# A minibinder against a GIY-YIG domain

The target's only histidine sat on a helix in the binding site, between an arginine and a cluster of aromatic side chains. The target was a GIY-YIG domain-containing protein from the Microgenomates group, possibly just one domain of it, and the binder was a helical miniprotein of 92 residues.

Target sequence: MPFFIYILRTSSNTLYVGQTNNLEKRLKEHRKSSLKSAKYLRYFSSFALVYSEKYQTRKEAVTREIQLKSWTKAKKEALVNSKSTLSNQKAPRGK

Starting binder: HNEVTQQVAIDRIDMFYQEALDQVEDNGGKLDEKSAKKALDFYDEVLKDDRFDKKTKKYAKKLKRILKKFIKKVKKGEINEGELKKFELMPQ

The predicted pose of the binder on its target:
Amino acid sequence: MPFFIYILRTSSNTLYVGQTNNLEKRLKEHRKSSLKSAKYLRYFSSFALVYSEKYQTRKEAVTREIQLKSWTKAKKEALVNSKSTLSNQKAPRGK
Amino acid sequence: HNEVTQQVAIDRIDMFYQEALDQVEDNGGKLDEKSAKKALDFYDEVLKDDRFDKKTKKYAKKLKRILKKFIKKVKKGEINEGELKKFELMPQ
């Protein structure tokens, strides 16, 4: 079963790093209005998934999560931006 | 349902803490008073909501204490980029 690290961007430009074995389920859970105070509902429902990595073991994913959480926001932003549009450069067979 | 509430509460406690740090970083070391108050108020709401278990409330109390220390240092002008790194979250 795969394990994921993920980065969410909130409406206030916060970059939050998380880890899960079920990315789709965790994203749905973040969007639920399960807290007593309704005044925070809109804030938590506005997040966007901006980055993720898949790992075969929980240990690998947790290790990466620890690393990413230790980064400044500027360093996390650089990672998110460098990966958003560059996938075709990662497969240069005979190029 | 209630399991989701505990884990989501933990994640959200972390999200508010991270927002306070990010805003100081984005504002060149200046505190955004509204964002800081919002985080502290959220922690107080967790602490008085009987749906959250003892572990979740203990975590909210811990992060509230650390966040108050961070705010105090920011207001004194004692926070720079190196100091911000010292307050970064650890995985739970």
């Amino acid at each position: 079963m795969p394990f994921f690290i993920y980065i969410l961007r909130t409406s206030s430009n916060t970059l939050y790093v998380g880890q899960t074995n079920n990315l789709e389920k965790r994203l749905k859970e973040h969007r639920k209005s399960s807290l007593k105070s309704a005044k925070y509902l809109r804030y938590f429902s506005s997040f966007a998934l901006v980055y993720s990595e898949k790992y075969q073991t929980r240990k690998e994913a947790v290790t990466r999560e620890i690393q990413l959480k230790s980064w400044t926001k500027a360093k996390k932003e650089a990672l998110v931006n460098s990966k958003s549009t560059l996938s075709n450069q990662k497969a240069p067979r005979g190029k | 349902h209630n399991e989701v509430t505990q884990q989501v509460a933990i994640d959200r406690i972390d999200m508010f803490y991270q927002e306070a740090l990010d805003q100081v970083e984005d504002n060149g070391g200046k505190l955004d008073e509204k964002s800081a108050k919002k985080a502290l108020d959220f922690y107080d709401e967790v602490l008085k909501d009987d749906r959250f278990d003892k572990k979740t409330k203990k975590y909210a109390k811990k992060l509230k204490r650390i966040l108050k220390k961070f705010i105090k240092k920011v207001k004194k002008g004692e926070i720079n980029e190196g100091e911000l790194k010292k307050f970064e979250l650890m995985p739970q």

All structures and effects described here came from computation, and none was measured in an experiment. Each design was built on the reference, meaning the best-ranked sequence up to that point, and compared with it. Swaps were carried forward only when their design became the reference.

## The target's lysine pair and Y40 edge

With D22E, the binder's engagement with the target was predicted to be enhanced. On binder helix 1, the aspartate had lain against target T14 and K73 and hydrogen-bonded to the backbone of L15. Glutamate kept those contacts and added salt bridges to target K73 and K76, probably because its extra methylene brought the charge within reach. This design became the reference.

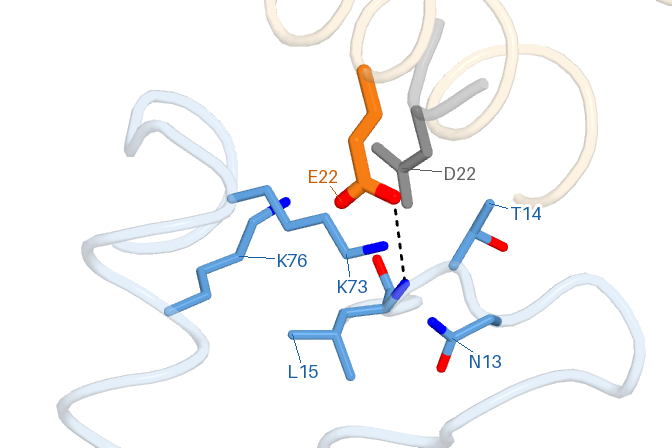
D22E with target T14, L15, K73 and K76, showing the old side chain in gray, the new one in orange and target residues in blue. Dashes in these pictures mark polar contacts in a single prediction; the text follows the consensus of the predictions, so the two can differ.

The computed effect of R51I on binding, judged against the reference, was neutral. This loop arginine had contacted target L35 and hydrogen-bonded to S37, whereas isoleucine only grazed Y40. Binder D49 and F52 picked up contacts with target Y40, which may have offset the loss. The swap was not kept.

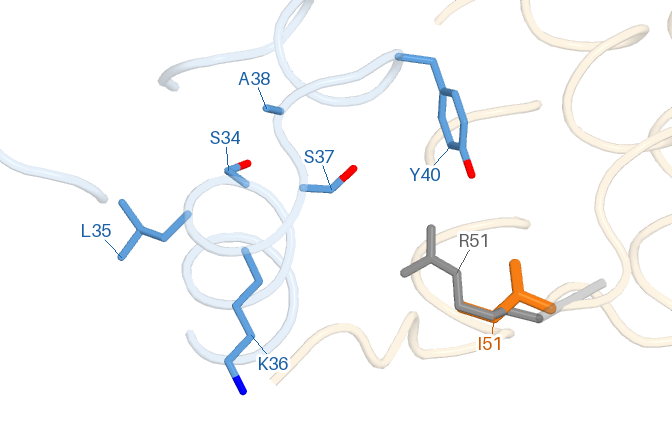
R51I with target L35, K36, S37 and Y40.

With K38W, the modelled association seemed to hold. The lysine on binder helix 2 had rested on target Y43. Tryptophan lay against target K39 and Y40 instead and hydrogen-bonded to Y40 through its backbone, while binder R12 lost its hydrogen bonds to the target's H30 side chain and L41 backbone. The trade appeared even, and the reference stood.

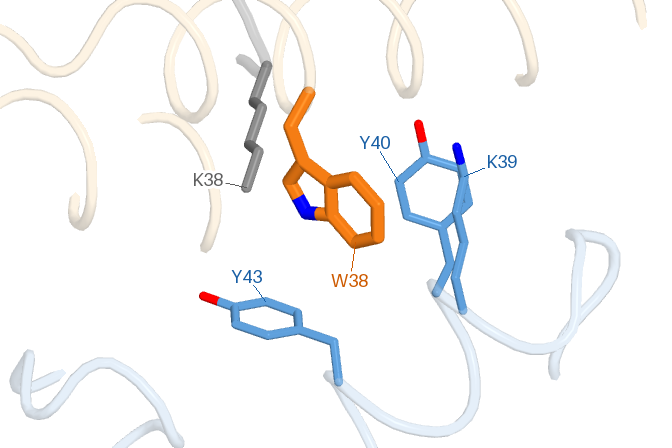
K38W with target K39, Y40 and Y43.

## The face of binder helix 1

When the binder took on V4R, its engagement was predicted to be severely impaired. Valine had sat against target E29, and the arginine variant could not be placed reliably on the target. Arginine next to glutamate might look attractive, so the old contact did not explain the result.

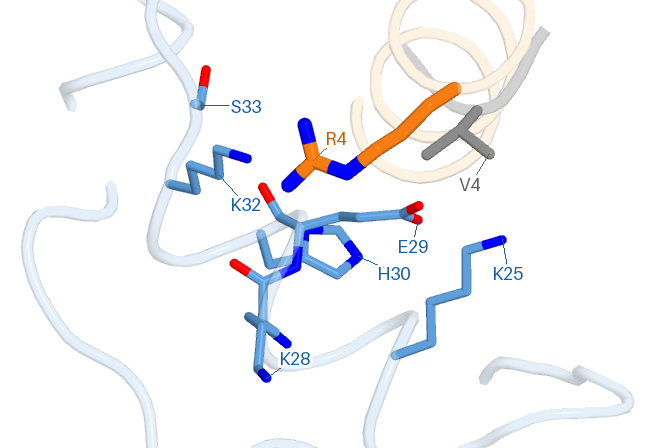
V4R laid onto the reference pose, near target K25, K28, E29 and K32.

The predicted effect of D14L/E19L/E22Q on binding was a reduction. Binder L14 stayed against target Y16, and L19 gained contact with target Y43 but gave up the hydrogen bond to S12. Binder Q22 retained only the contact with target T14, losing the salt bridges and the bond to the L15 backbone. Removing the charge beside the lysines was a plausible cause, though this design did not separate the swaps.

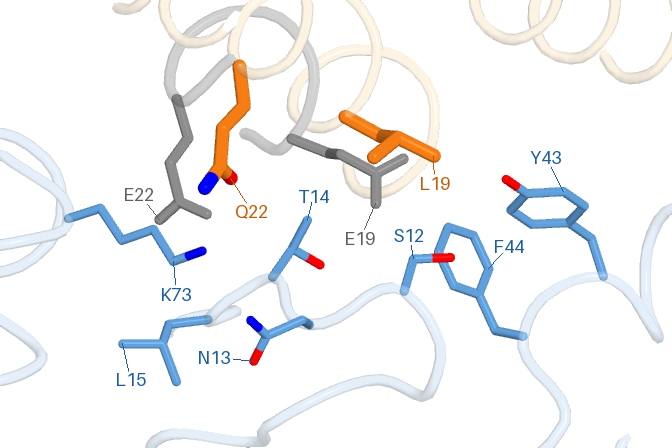
E22Q and E19L with target S12, T14, Y43, F44 and K73.

With F16D, the modelled association seemed to deteriorate sharply. Phenylalanine had nestled among target Y40, Y43 and F44, and the variant yielded no trustworthy complex. A short, charged side chain presumably could neither cover those rings nor repay the cost of shedding water beside them.

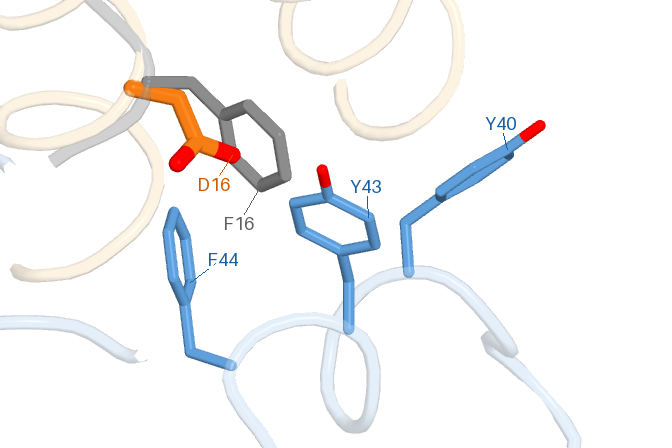
F16D laid onto the reference pose, with target Y40, Y43 and F44.

Once the binder carried D11N, its engagement was expected to be greatly impaired. Aspartate had formed a salt bridge with target R26 and a hydrogen bond with H30, while the asparagine variant had no dependable binding geometry. The two side chains are nearly the same size, which pointed to the negative charge as the important feature. The reference still carried D22E alone.

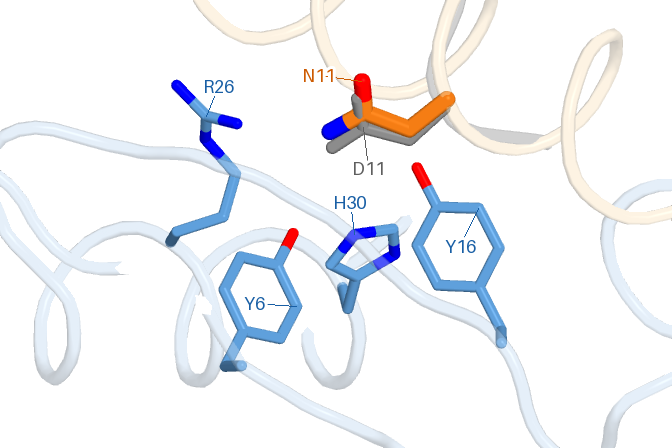
D11N laid onto the reference pose, with target Y6, Y16, R26 and H30.

## Around the target's aromatic cluster

The computed effect of E45L on binding was an improvement. Glutamate on binder helix 2 had touched only target Y40. Leucine spread across target K39, Y40 and Y43, and its backbone hydrogen-bonded to Y40. A nonpolar side chain likely suited these ring faces better than a carboxylate did. This design became the reference.

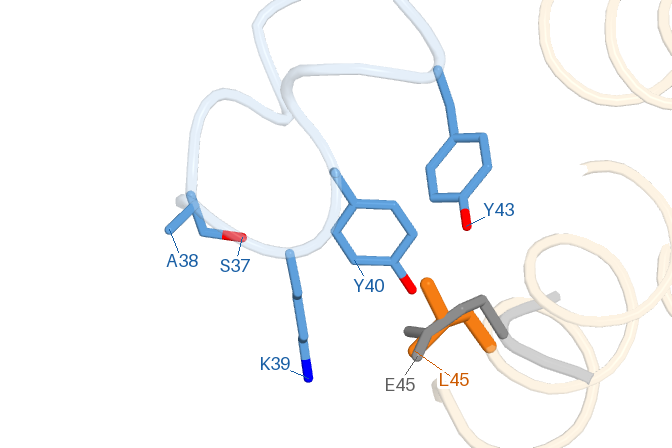
E45L with target K39, Y40 and Y43.

With V4D/R12Y/F42I, the predicted association seemed to deteriorate. Binder D4 left target L35 and F44 for salt bridges with K25 and R26. Binder Y12 reached target S33 and F47 but lacked the arginine's bonds to the Y43 and S45 backbone. At binder position 42, isoleucine met only target Y43, where phenylalanine had also covered Y40 and F44. The losses apparently outweighed the gains, but no single swap could be blamed.

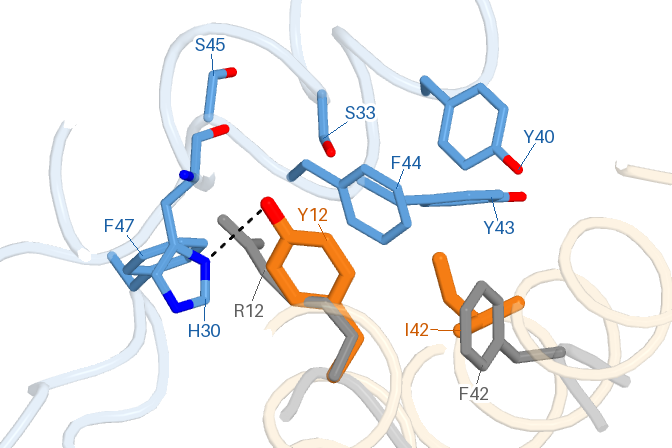
R12Y and F42I with target H30, S33, Y40, Y43, F44 and F47.

When the binder took on E19H, its engagement was predicted to be impaired. Glutamate had hydrogen-bonded to target S12. Histidine bonded to target T14 instead and leaned on Y43 and F44, while binder R12 lost its hold on those same aromatic residues. The ring may have gained its contacts at a neighbour's expense.

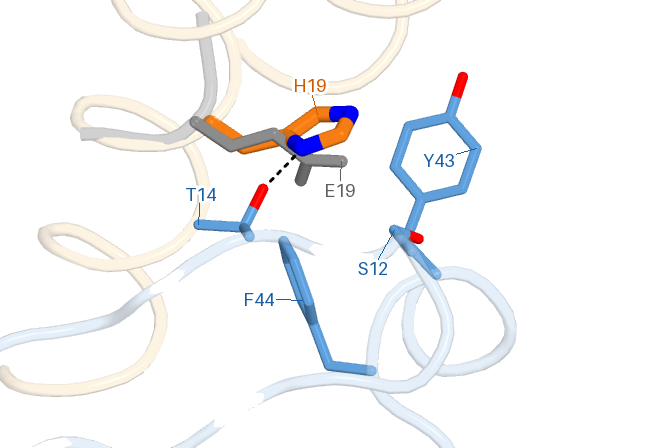
E19H with target S12, T14, Y43 and F44.

The predicted effect of F42H on binding was a large reduction. Phenylalanine had spanned target Y40, Y43 and F44, and with histidine the binder's placement became uncertain. A smaller, more polar ring was probably a poor match for this hydrophobic surface.

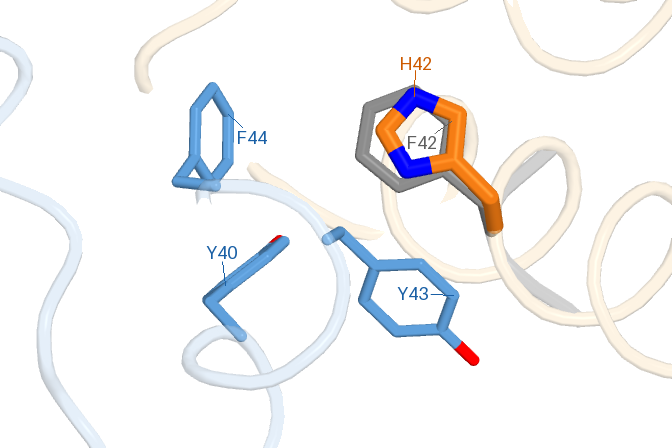
F42H laid onto the reference pose, with target Y40, Y43 and F44.

With F42L, the modelled association seemed to weaken. Leucine kept target Y40 but lost Y43 and F44, and binder L45 lost its backbone bond to target Y40. Together with the histidine and isoleucine variants, this suggested that the position needed both hydrophobicity and the breadth of a phenyl ring. The reference remained D22E/E45L.

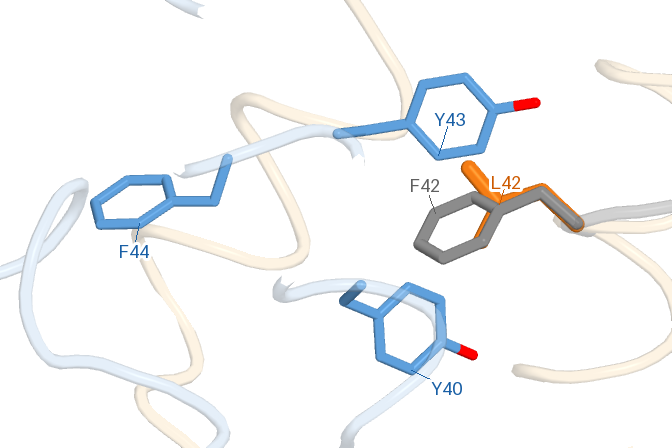
F42L with target Y40, Y43 and F44.

## Along the target's T14 strand

Once the binder carried Q23K, its engagement was expected to be enhanced. Glutamine on helix 1 had only brushed target T14. Lysine settled against it and hydrogen-bonded to the backbone of target S12, plausibly helped by its longer reach. Elsewhere, binder D41 gained a salt bridge to target R42. This design became the reference.

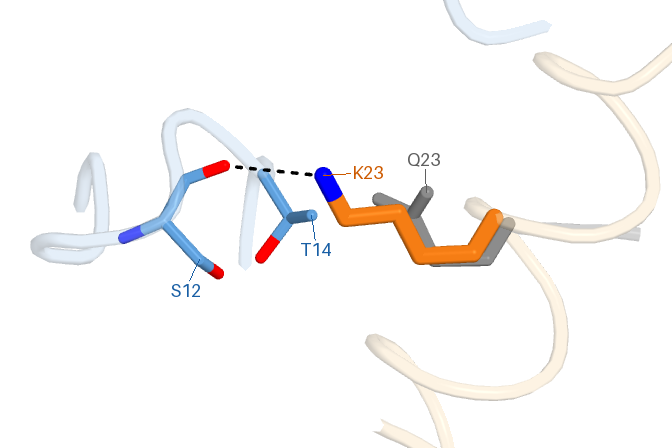
Q23K with target S12 and T14.

Judged against that reference, the computed effect of Q18I on binding was a steep reduction. Glutamine on helix 1 had lain against target Y16 and hydrogen-bonded to the backbone of V17, whereas isoleucine made only glancing contact with T14 and L15. An exposed strand backbone offers polar groups that a hydrocarbon side chain cannot satisfy, which probably contributed. The swap was dropped.

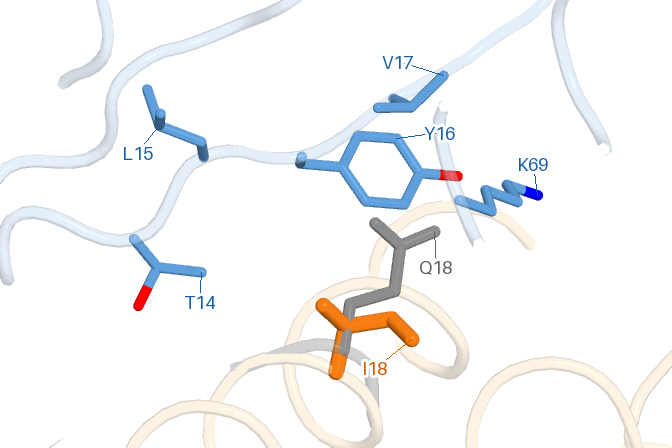
Q18I with target T14, L15, Y16 and V17.

## Binder helix 4 and the rim

With H1W/K38H/E88D, the predicted association seemed to deteriorate. At the binder's N terminus, tryptophan reached target L35 and Y40, where histidine had only skimmed K32. Binder H38 stayed on target Y43, and D88 on helix 4 lost the glutamate's faint contacts with target K69, S70 and W71. The salt bridge from binder D41 also disappeared, and binder R51 approached the like-charged target K39. These electrostatic changes may have mattered, but could not be traced to one swap.

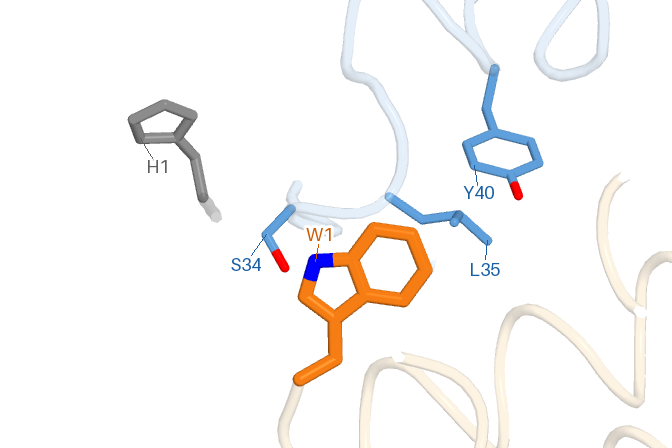
H1W with target S34, L35 and Y40, the old binder laid onto the new pose.

When the binder took on D14V/D41F/E88W, its engagement was predicted to be strongly impaired. Binder V14 remained on target Y16. Binder F41 traded the salt bridge with target R42 for a slight touch on Y43, and binder W88 only grazed target K69 and K76. Binder E22 and K23 lost polar contacts too. The large rings seemed to bury too little to compensate, though the swaps were not tested separately. The reference was unchanged.

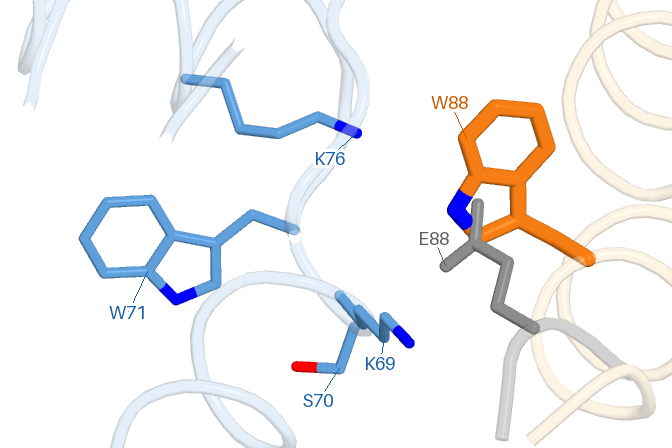
E88W with target K69, S70, W71 and K76.

The computed effect of I13M/K85T/E88K on binding was an improvement. Binder position 13 had no lasting target contact before or after. On helix 4, loose contacts became firmer: T85 sat against target S70, and K88 hydrogen-bonded to the backbone of target W71. Lysine can donate a hydrogen bond to a carbonyl where glutamate cannot, which may have helped, but the credit belonged to the set. This design became the reference.

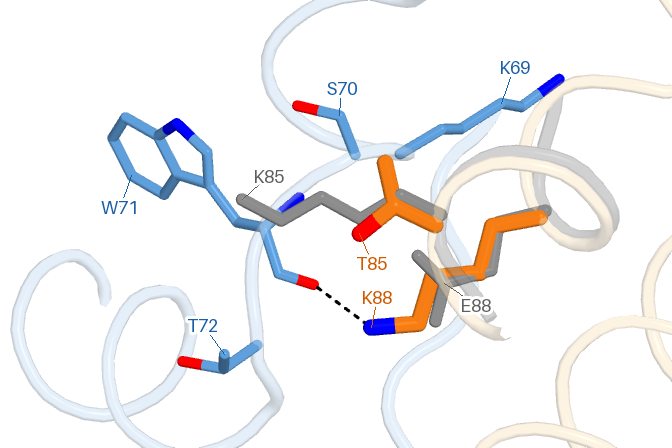
E88K and K85T with target K69, S70, W71 and T72.

## Beside the target's S12 loop

With E19S, the modelled association seemed to hold. Serine gave up the glutamate's hydrogen bond to target S12, made one to T14 and stayed in contact with that threonine. The charge therefore appeared dispensable, and serine perhaps avoided the crowding that histidine had brought. The reference stood.

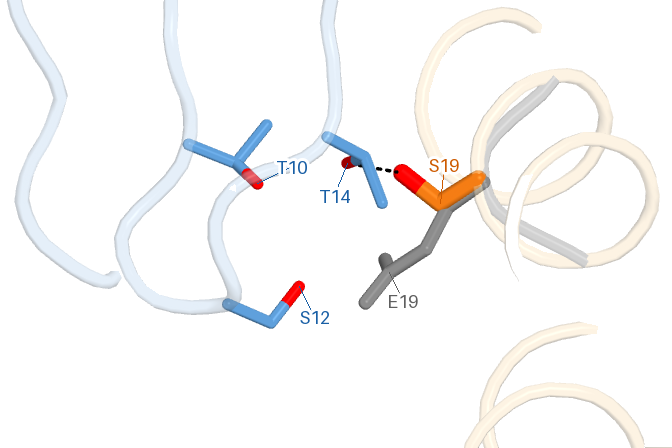
E19S with target T10, S12 and T14.

## The whole interface

The best design overall carried I13M/D22E/Q23K/E45L/K85T/E88K. It ranked far above the start, and its interface was predicted with confidence.

Final binder: HNEVTQQVAIDRMDMFYQEALEKVEDNGGKLDEKSAKKALDFYDLVLKDDRFDKKTKKYAKKLKRILKKFIKKVKKGEINEGELTKFKLMPQ

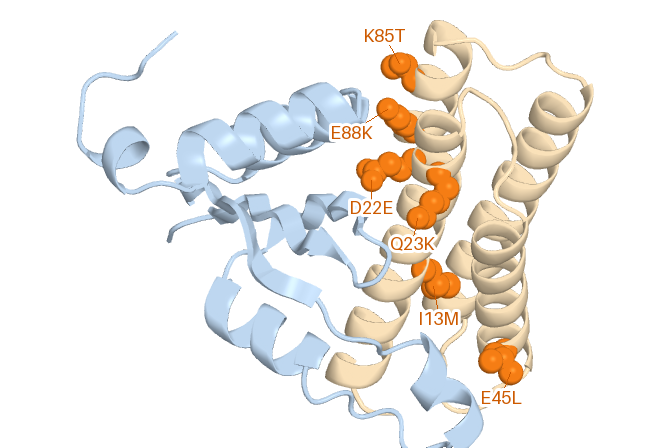
The whole final complex, with the target in pale blue, the binder in pale orange and side chains that differ from the start as orange spheres.

The predictions favored a polar register along binder helix 1. This meant aspartate at 11 for target R26 and H30, glutamine at 18 for the V17 backbone, glutamate at 22 for K73 and K76, and lysine at 23 for the S12 backbone. Over the target's aromatic cluster they favored hydrophobic cover, with phenylalanine at binder positions 16 and 42 and leucine at 45. Binder T85 and K88, facing target S70 and W71, were favored as a set with M13.

Binder positions 38 and 51 tolerated the single swaps tried, and position 19 accepted serine but fared worse with histidine. The predictions argued against neutralizing binder D11, and probably E22, and against arginine at 4, a charge at 16, a nonpolar side chain at 18, or a smaller or more polar one at 42. Added aromatic bulk at the rim brought no predicted gain in binding in any design that carried it.